Substitutions in a minibinder against a bacterial lumazine-binding protein

The target is a bacterial lumazine-binding protein.

Target sequence: MQALVTLAQSYFDAAYEMDADRFALLFHPVSSVSSAVRAGEDLKVSVTPIETWLAAVRNMKAPKQLGLARHDELLSIDVAKDLALVKLTLQIPPRCFTDLLSCVKVDGTWKIVQKVTLSSTLPIPLSQT

Starting minibinder: GLSFAERAKIAYDEAKKENPDLFKKLEEKGKDELAFYYFNIILFGHIDEDTIKEAVEFLKKFAEV

Modelled complex:
């Protein structure tokens, strides 16, 4: 349980820093990212091998560099022996993400073997005065 | 093939050509760097006509705040 909480915290930090190397430590090499992106009424779905996903992360400017606020929340961890499901939310403005991380314990270490993410663009703020 | 960053930049430059008044307004308000960042985040994971439209519509509203 504690190791999976640490994994989730490392995941949040890697996302805030856009640190592809820190992400790579959390993912198994065979993993992939299945992305569901809401665009209006349509839901677009794609799958990306982890190496391609990490390359995209490496080329992104970090939310930390722009001083953006964090909205990270660990929602649940379900464990069955060497299998776990980690559910969390985070924001990288203007996107909000809900992630399901399917993890397996390999040689005593938890690794993400599949990420499924649902994201949408945050609503346009109402007028502020 | 082209990287995400290269594809996103091509899409952004095309959006600028198609929406000159919007991008001029973003530049005049000093929002051009953050606009490019937001554009990239919206396109992250899925680049197509619909996500590009969504990004442009977001930037139209971003230009007003």
């Amino acid at each position: 349980m504690q190791a999976l909480v640490t994994l989730a915290q490392s995941y949040f930090d890697a996302a805030y820093e856009m640190d592809a190397d820190r992400f790579a430590l959390l993912f198994h090499p065979v993993s992939s990212v299945s992305s569901a992106v809401r665009a209006g009424e349509d839901l677009k779905v794609s799958v990306t091998p982890i190496e391609t996903w990490l390359a995209a992360v490496r080329n992104m400017k970090a939310p930390k560099q722009l001083g953006l606020a964090r909205h990270d929340e660990l929602l649940s961890i379900d464990v069955a022996k060497d299998l776990a499901l980690v559910k969390l939310t985070l924001q990288i403005p203007p996107r909000c993400f809900t992630d399901l991380l399917s993890c397996v314990k390999v040689d005593g270490t938890w690794k993400i073997v599949q990420k499924v993410t649902l994201s949408s663009t945050l609503p346009i703020p109402l007028s502020q005065t | 093939g082209l990287s995400f960053a290269e594809r996103a930049k091509i899409a952004y430059d095309e959006a600028k050509k198609e929406n000159p008044d919007l991008f001029k307004k973003l530049e005049e308000k000093g929002k051009d760097e953050l606009a490019f960042y937001y554009f990239n985040i919206i396109l992250f994971g899925h680049i197509d006509e619909d996500t590009i439209k969504e990004a442009v519509e977001f930037l139209k509203k971003f230009a007003e705040v």

Every structure and effect described here is a computed prediction, and none comes from a binding measurement.

1. Changing the binder's phenylalanine 44 to glutamate is predicted to impair binding severely. In the starting design, this loop residue rests its ring against the target's Trp53, Ala56 and Met60. With glutamate, the binder cannot be placed on the target with any confidence. A charged group is probably a poor match for such a nonpolar patch, and the starting design remains the running best.

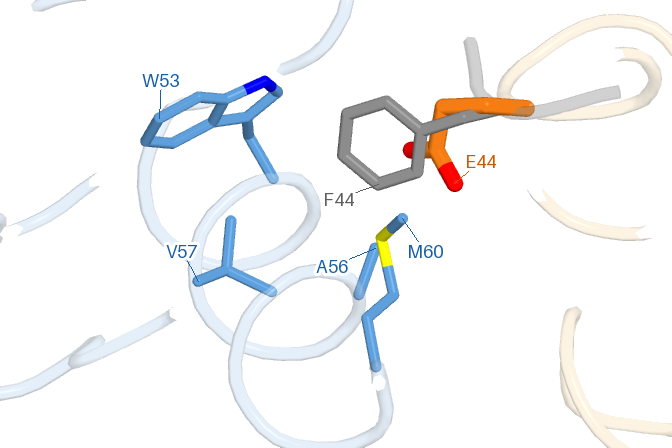
Phenylalanine 44 to glutamate, with the old side chain in gray, the new one in orange, and the target's Trp53, Ala56, Val57 and Met60 in blue. The close-ups each come from a single predicted structure, whose polar contacts are dashed; a bond that most other predictions lack is treated as absent in the text.

2. Asparagine 40 to lysine, in the binder's third helix, is computed to be favorable. Both side chains lie against the target's Met60, and the only other difference is that the binder's Tyr37 loses touch with the target's Leu68. Lysine's longer hydrocarbon stem may suit methionine better, but the contacts do not really explain the gain. This candidate becomes the running best.

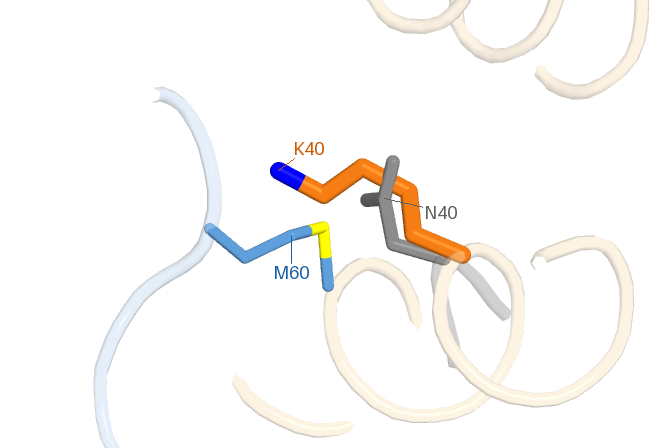
Asparagine 40 to lysine, shown with the target's Met60.

3. Tyrosine 37 to isoleucine, in the same helix, is predicted to be harmless but no help. Isoleucine keeps the packing against the target's Lys61 and Leu66 while giving up tyrosine's hydrogen bond to the Lys61 backbone. Meanwhile, the binder's Lys40 gains hydrogen bonds to the side chain and backbone of the target's Asn59. These changes may offset each other, and Tyr37 stays.

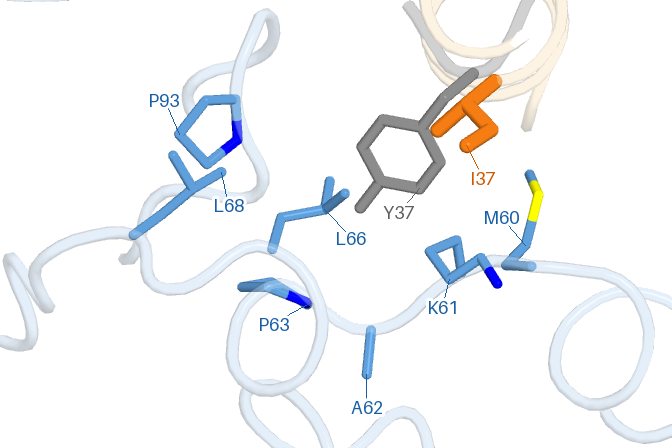
Tyrosine 37 to isoleucine, with target residues including Met60, Lys61, Leu66 and Leu68.

4. For phenylalanine 62 to leucine, in the binder's fourth helix, the predicted effect is negative. Either residue touches the target's Ile124, so the contacts alone do not account for the loss. The broader aromatic ring may cover that side chain better or give its own helix more support. The substitution is dropped.

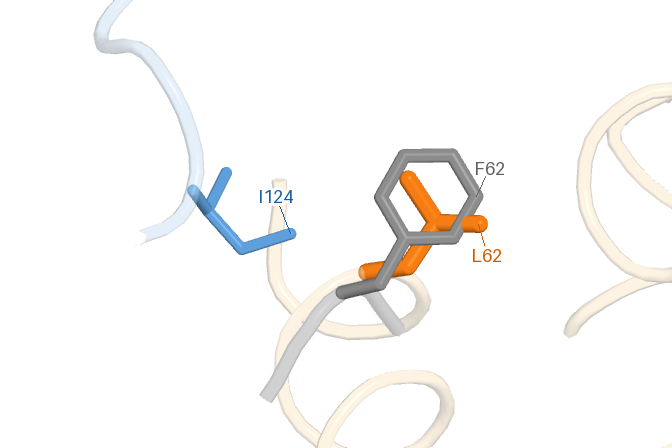
Phenylalanine 62 to leucine, next to the target's Ile124.

5. Replacing isoleucine 41 with glutamine in the third helix is predicted to be harmful. Isoleucine sits among the target's Met60, Ile92, Pro94 and Arg95. Glutamine keeps Met60 and Pro94 but loses Ile92, and a backbone hydrogen bond replaces the packing on Arg95. The binder's Tyr37 and Lys40 also gain hydrogen bonds to the target backbone, and its Ile42 shifts from the target's Arg95 to Thr121. The added bonds apparently cannot pay for putting a polar amide in a largely nonpolar site, so Ile41 stays.

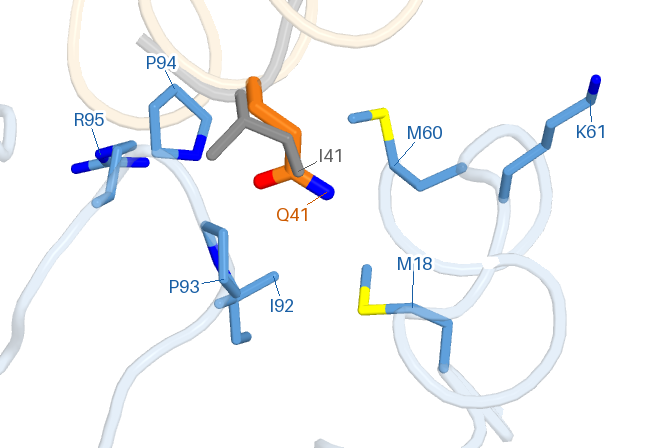
Isoleucine 41 to glutamine, with target residues including Met60, Ile92, Pro94 and Arg95.

6. Phenylalanine 44 to valine is computed to be strongly unfavorable. In the running best, the ring spans the target's Trp53, Ala56, Val57 and Met60, whereas valine only grazes Met60. Taken with the glutamate result, this suggests that the site needs a side chain that is both nonpolar and large enough to reach across the patch. Phe44 is retained.

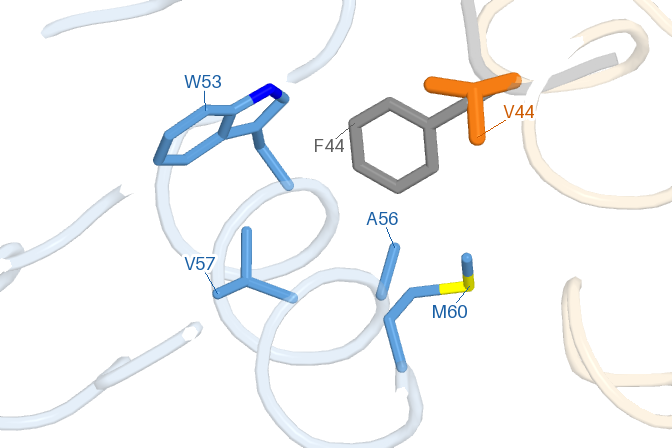
Phenylalanine 44 to valine, facing the target's Trp53, Ala56, Val57 and Met60.

7. Alanine 5 to valine, in the binder's first helix, leaves predicted binding about the same. Alanine hardly reaches the target's Asn59, and the larger valine makes fuller contact with it. Extra nonpolar surface against a polar amide seems to be worth little here, and the running best is unchanged.

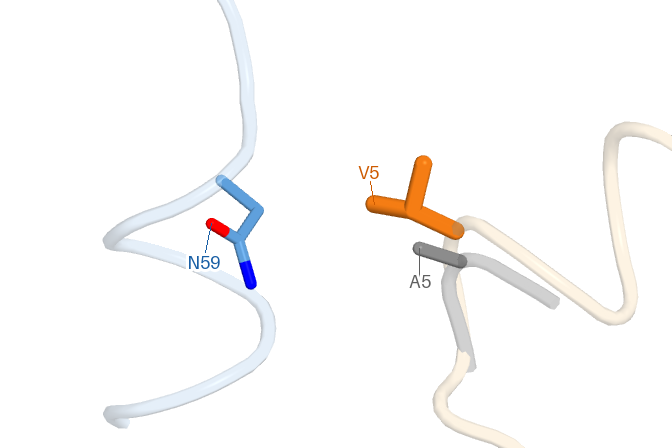
Alanine 5 to valine, beside the target's Asn59.

8. With leucine 34 to methionine, in the third helix, the predicted effect is neutral. Leucine just brushes the target's Leu66, while the longer, flexible methionine settles against it. The pairing is chemically reasonable, but closer contact at this spot evidently adds little. Leu34 stays.

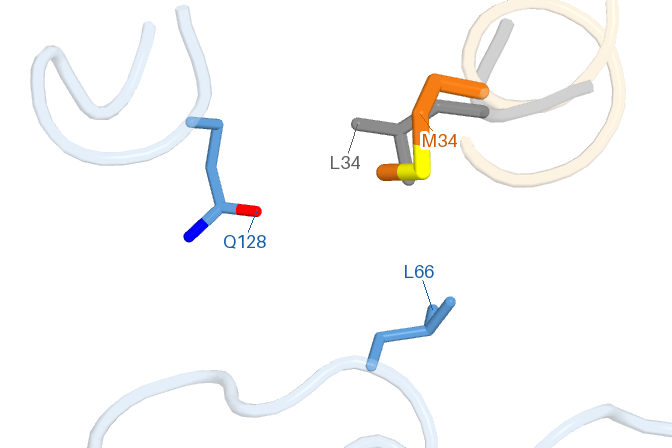
Leucine 34 to methionine, with the target's Leu66 and Gln128.

9. Phenylalanine 58 to tryptophan, in the fourth helix, is predicted to neither improve nor impair binding. Tryptophan keeps the contacts with the target's Pro94, Thr121 and Ile124, extends to Pro125, and hydrogen bonds to the backbone of Leu122. The binder's Leu34 also moves against the target's Leu66, and its Ile41 and Ile42 form backbone hydrogen bonds to the target's Arg95, though Ile42 stops packing there. It is unclear why these additions bring no net gain, and the candidate is not carried forward.

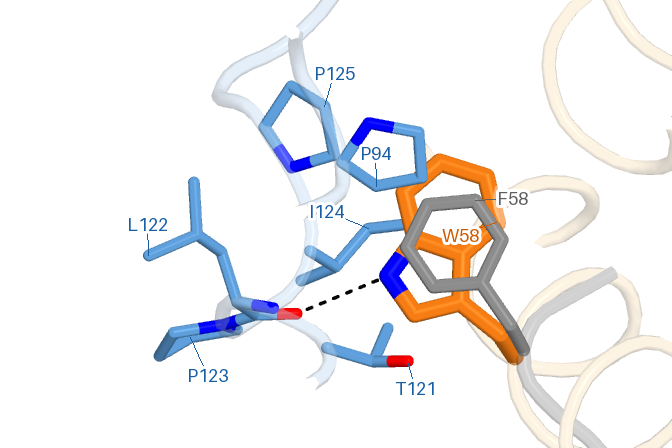
Phenylalanine 58 to tryptophan, with target residues including Pro94, Thr121, Leu122, Ile124 and Pro125.

10. Isoleucine 41 to methionine is predicted to improve binding. Methionine keeps isoleucine's contacts with the target's Met60, Ile92, Pro94 and Arg95, reaches Met18, and adds a backbone hydrogen bond to Arg95. Nearby, the binder's Tyr37 regains the target's Leu68 and bonds to the Pro93 backbone, Lys40 bonds to the target's Asn59 backbone, and Ile42 loses its packing on Arg95. Glutamine brought similar hydrogen bonds, so the benefit more likely comes from a long, flexible, nonpolar side chain filling the site. This is the new running best.

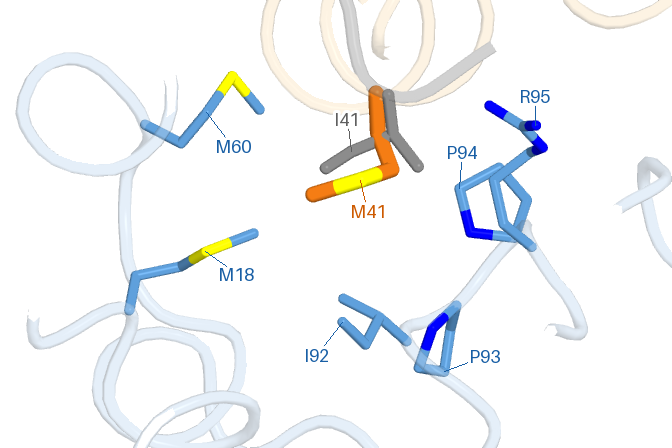
Isoleucine 41 to methionine, with target residues including Met18, Met60, Ile92, Pro94 and Arg95.

11. Changing tyrosine 37 to phenylalanine is predicted to be helpful. Removing the hydroxyl costs the hydrogen bond to the target's Pro93 backbone, but the ring keeps Lys61, Leu66 and Leu68 and now also meets Met60 and Ile92. The binder's Met41 gains the target's Phe97, while its Phe44 loses a backbone hydrogen bond to the target's Arg95. A plain ring probably nestles into this nonpolar surface better than tyrosine, with a reach that the smaller isoleucine lacks. The running best now carries Lys40, Met41 and Phe37.

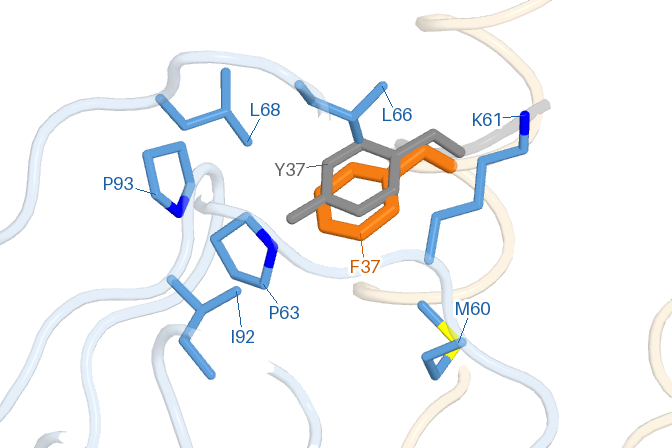
Tyrosine 37 to phenylalanine, with target residues including Met60, Lys61, Leu66, Leu68 and Ile92.

12. Taking methionine 41 back to isoleucine is computed to be unfavorable. Isoleucine still touches the target's Met60, Ile92, Pro94 and Arg95, but loses Phe97 and the backbone hydrogen bond to Arg95. The binder's Phe4 also comes away from the target's Asn59 and Met60, and Lys40 loses its bond to the Asn59 backbone. Methionine's predicted advantage therefore holds with either tyrosine or phenylalanine at position 37, and Met41 is kept.

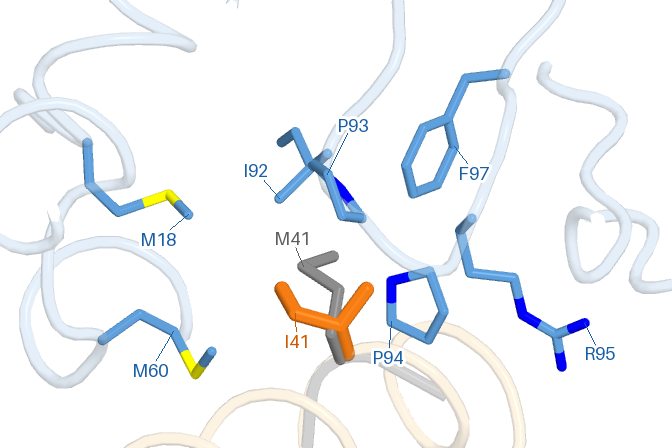
Methionine 41 to isoleucine, with target residues including Met60, Ile92, Pro94, Arg95 and Phe97.

13. The predicted effect of glutamate 33 to methionine, in the third helix, is negative. Glutamate forms a salt bridge with the target's Lys61, while methionine can only lie against that side chain. Nonpolar contact seems a poor replacement for the charge pairing, so Glu33 stays.

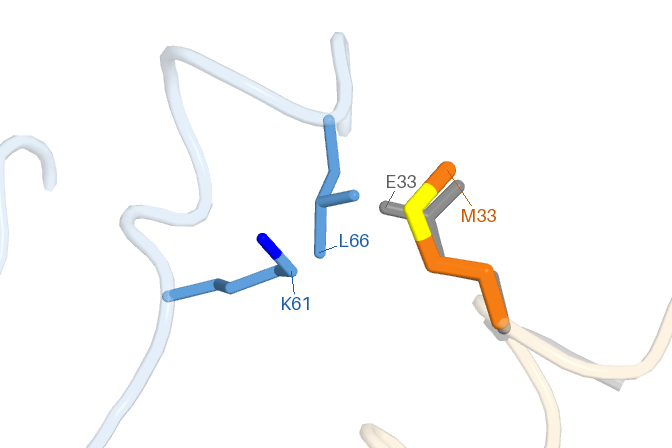
Glutamate 33 to methionine, with the target's Lys61 and Leu66.

14. Leucine 34 to glutamate is predicted to impair binding. Leucine makes light contact with the target's Leu66 and Leu68, and glutamate makes no lasting contact at all. The binder's own Lys61, in the fourth helix, also loses the target's Ile124. A carboxylate probably has little to gain beside these leucines, and the substitution is discarded.

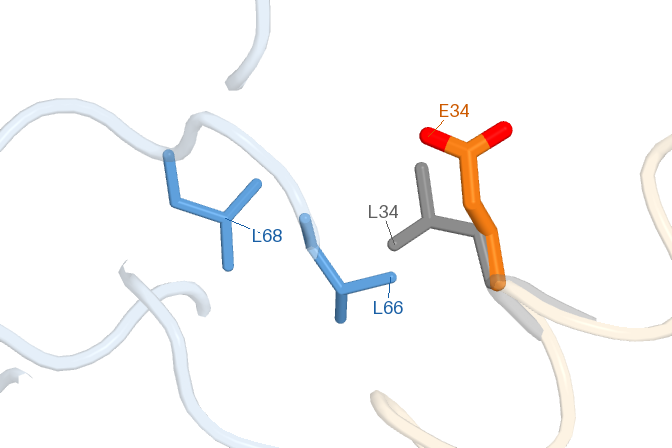
Leucine 34 to glutamate, near the target's Leu66 and Leu68.

15. Valine 65 to histidine, at the binder's C-terminus, is predicted to be harmless, with no clear benefit. Both residues touch the target's Ile124, and the binder's Phe44 recovers its backbone hydrogen bond to the target's Arg95. The chain end may be loose enough to accommodate either side chain. Val65 remains in the running best.

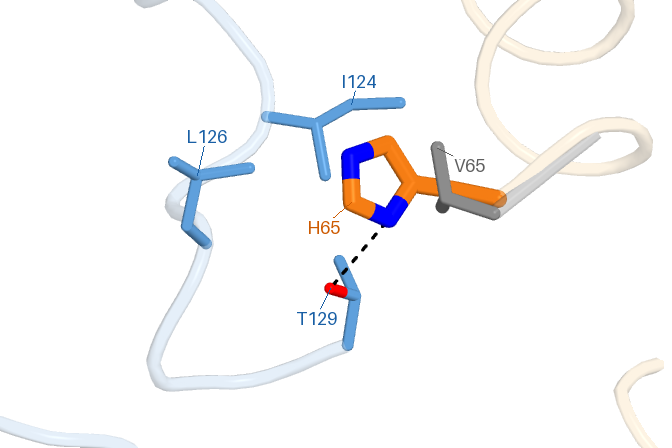
Valine 65 to histidine, with the target's Ile124, Leu126 and Thr129.

16. Leucine 34 to phenylalanine is computed to be unfavorable. The ring presses on the target's Leu66 but gives up leucine's light contact with Leu68. The binder's Phe44 gains a backbone hydrogen bond to the target's Arg95, while the binder's Lys61 loses the target's Ile124, as it does with glutamate here. Since methionine is tolerated, a rigid, bulky ring may be the problem, perhaps by disturbing neighboring side chains. Leu34 is kept.

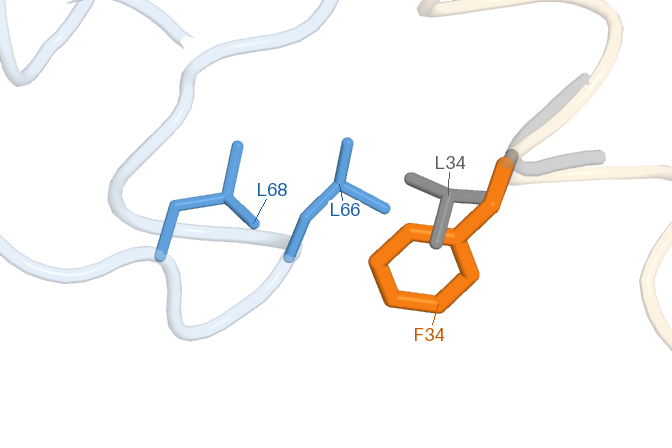
Leucine 34 to phenylalanine, near the target's Leu66 and Leu68.

17. Phenylalanine 62 to tyrosine makes no real difference to predicted binding. The ring still lies on the target's Ile124, the hydroxyl finds no partner on the target, and the binder's Leu34 moves closer to the target's Leu66. Set beside the leucine result, this suggests that the aromatic ring is what matters at position 62. The running best stands.

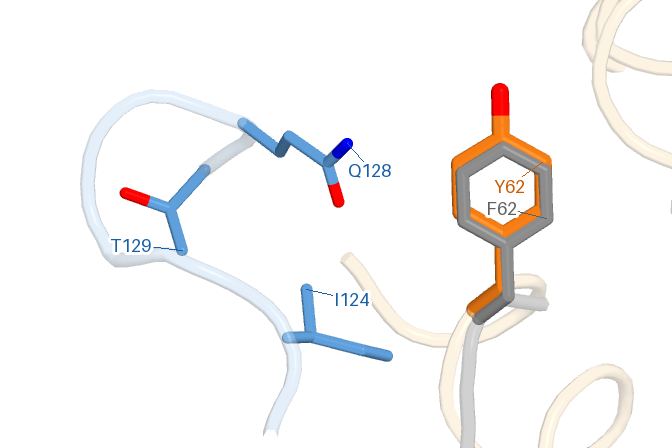
Phenylalanine 62 to tyrosine, with the target's Ile124, Gln128 and Thr129.

The best design overall is candidate 11, which combines asparagine 40 to lysine, isoleucine 41 to methionine and tyrosine 37 to phenylalanine. It is predicted to bind far better than the starting design, and its interface is modelled with confidence.

Final minibinder: GLSFAERAKIAYDEAKKENPDLFKKLEEKGKDELAFFYFKMILFGHIDEDTIKEAVEFLKKFAEV

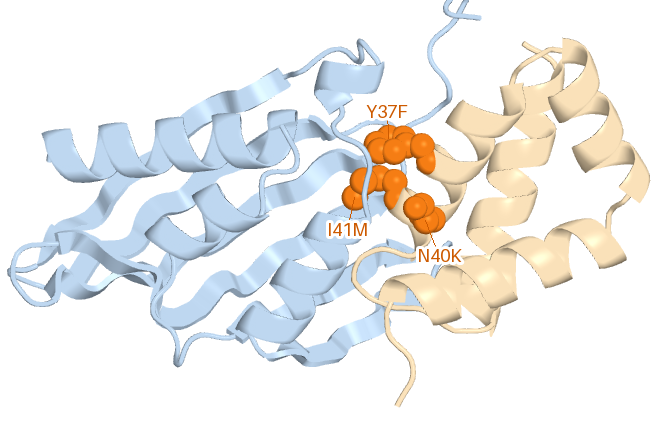
The whole final complex, with the target in pale blue, the binder in pale orange, and the side chains that differ from the start as orange spheres.

The predictions favor a binder that surrounds the target's Met60 with well-fitted nonpolar side chains. Binder position 44 is the most sensitive of those tested, and needs a large nonpolar group such as phenylalanine across the target's Trp53, Ala56, Val57 and Met60. Position 41 favors methionine reaching toward the target's Ile92 and Phe97, and position 37 favors phenylalanine against its Leu66, Leu68 and Ile92. Around this core, the predictions prefer lysine at 40, which hydrogen bonds to the target's Asn59 in the final model, and glutamate at 33 opposite the target's Lys61. Aromatic rings at 58 and 62 suit the target's Ile124. The binder's Asp48 also pairs with the target's Lys44, as does Asp50, though neither is tested.

The predictions argue against a small or charged residue at 44, a polar amide at 41, leucine at 62, and giving up the salt bridge at 33. Position 34 is best left as leucine or methionine, avoiding glutamate and phenylalanine. Larger side chains at 5, 58 and 65 bring no computed gain, so an added contact or hydrogen bond is not by itself a reason to expect tighter binding.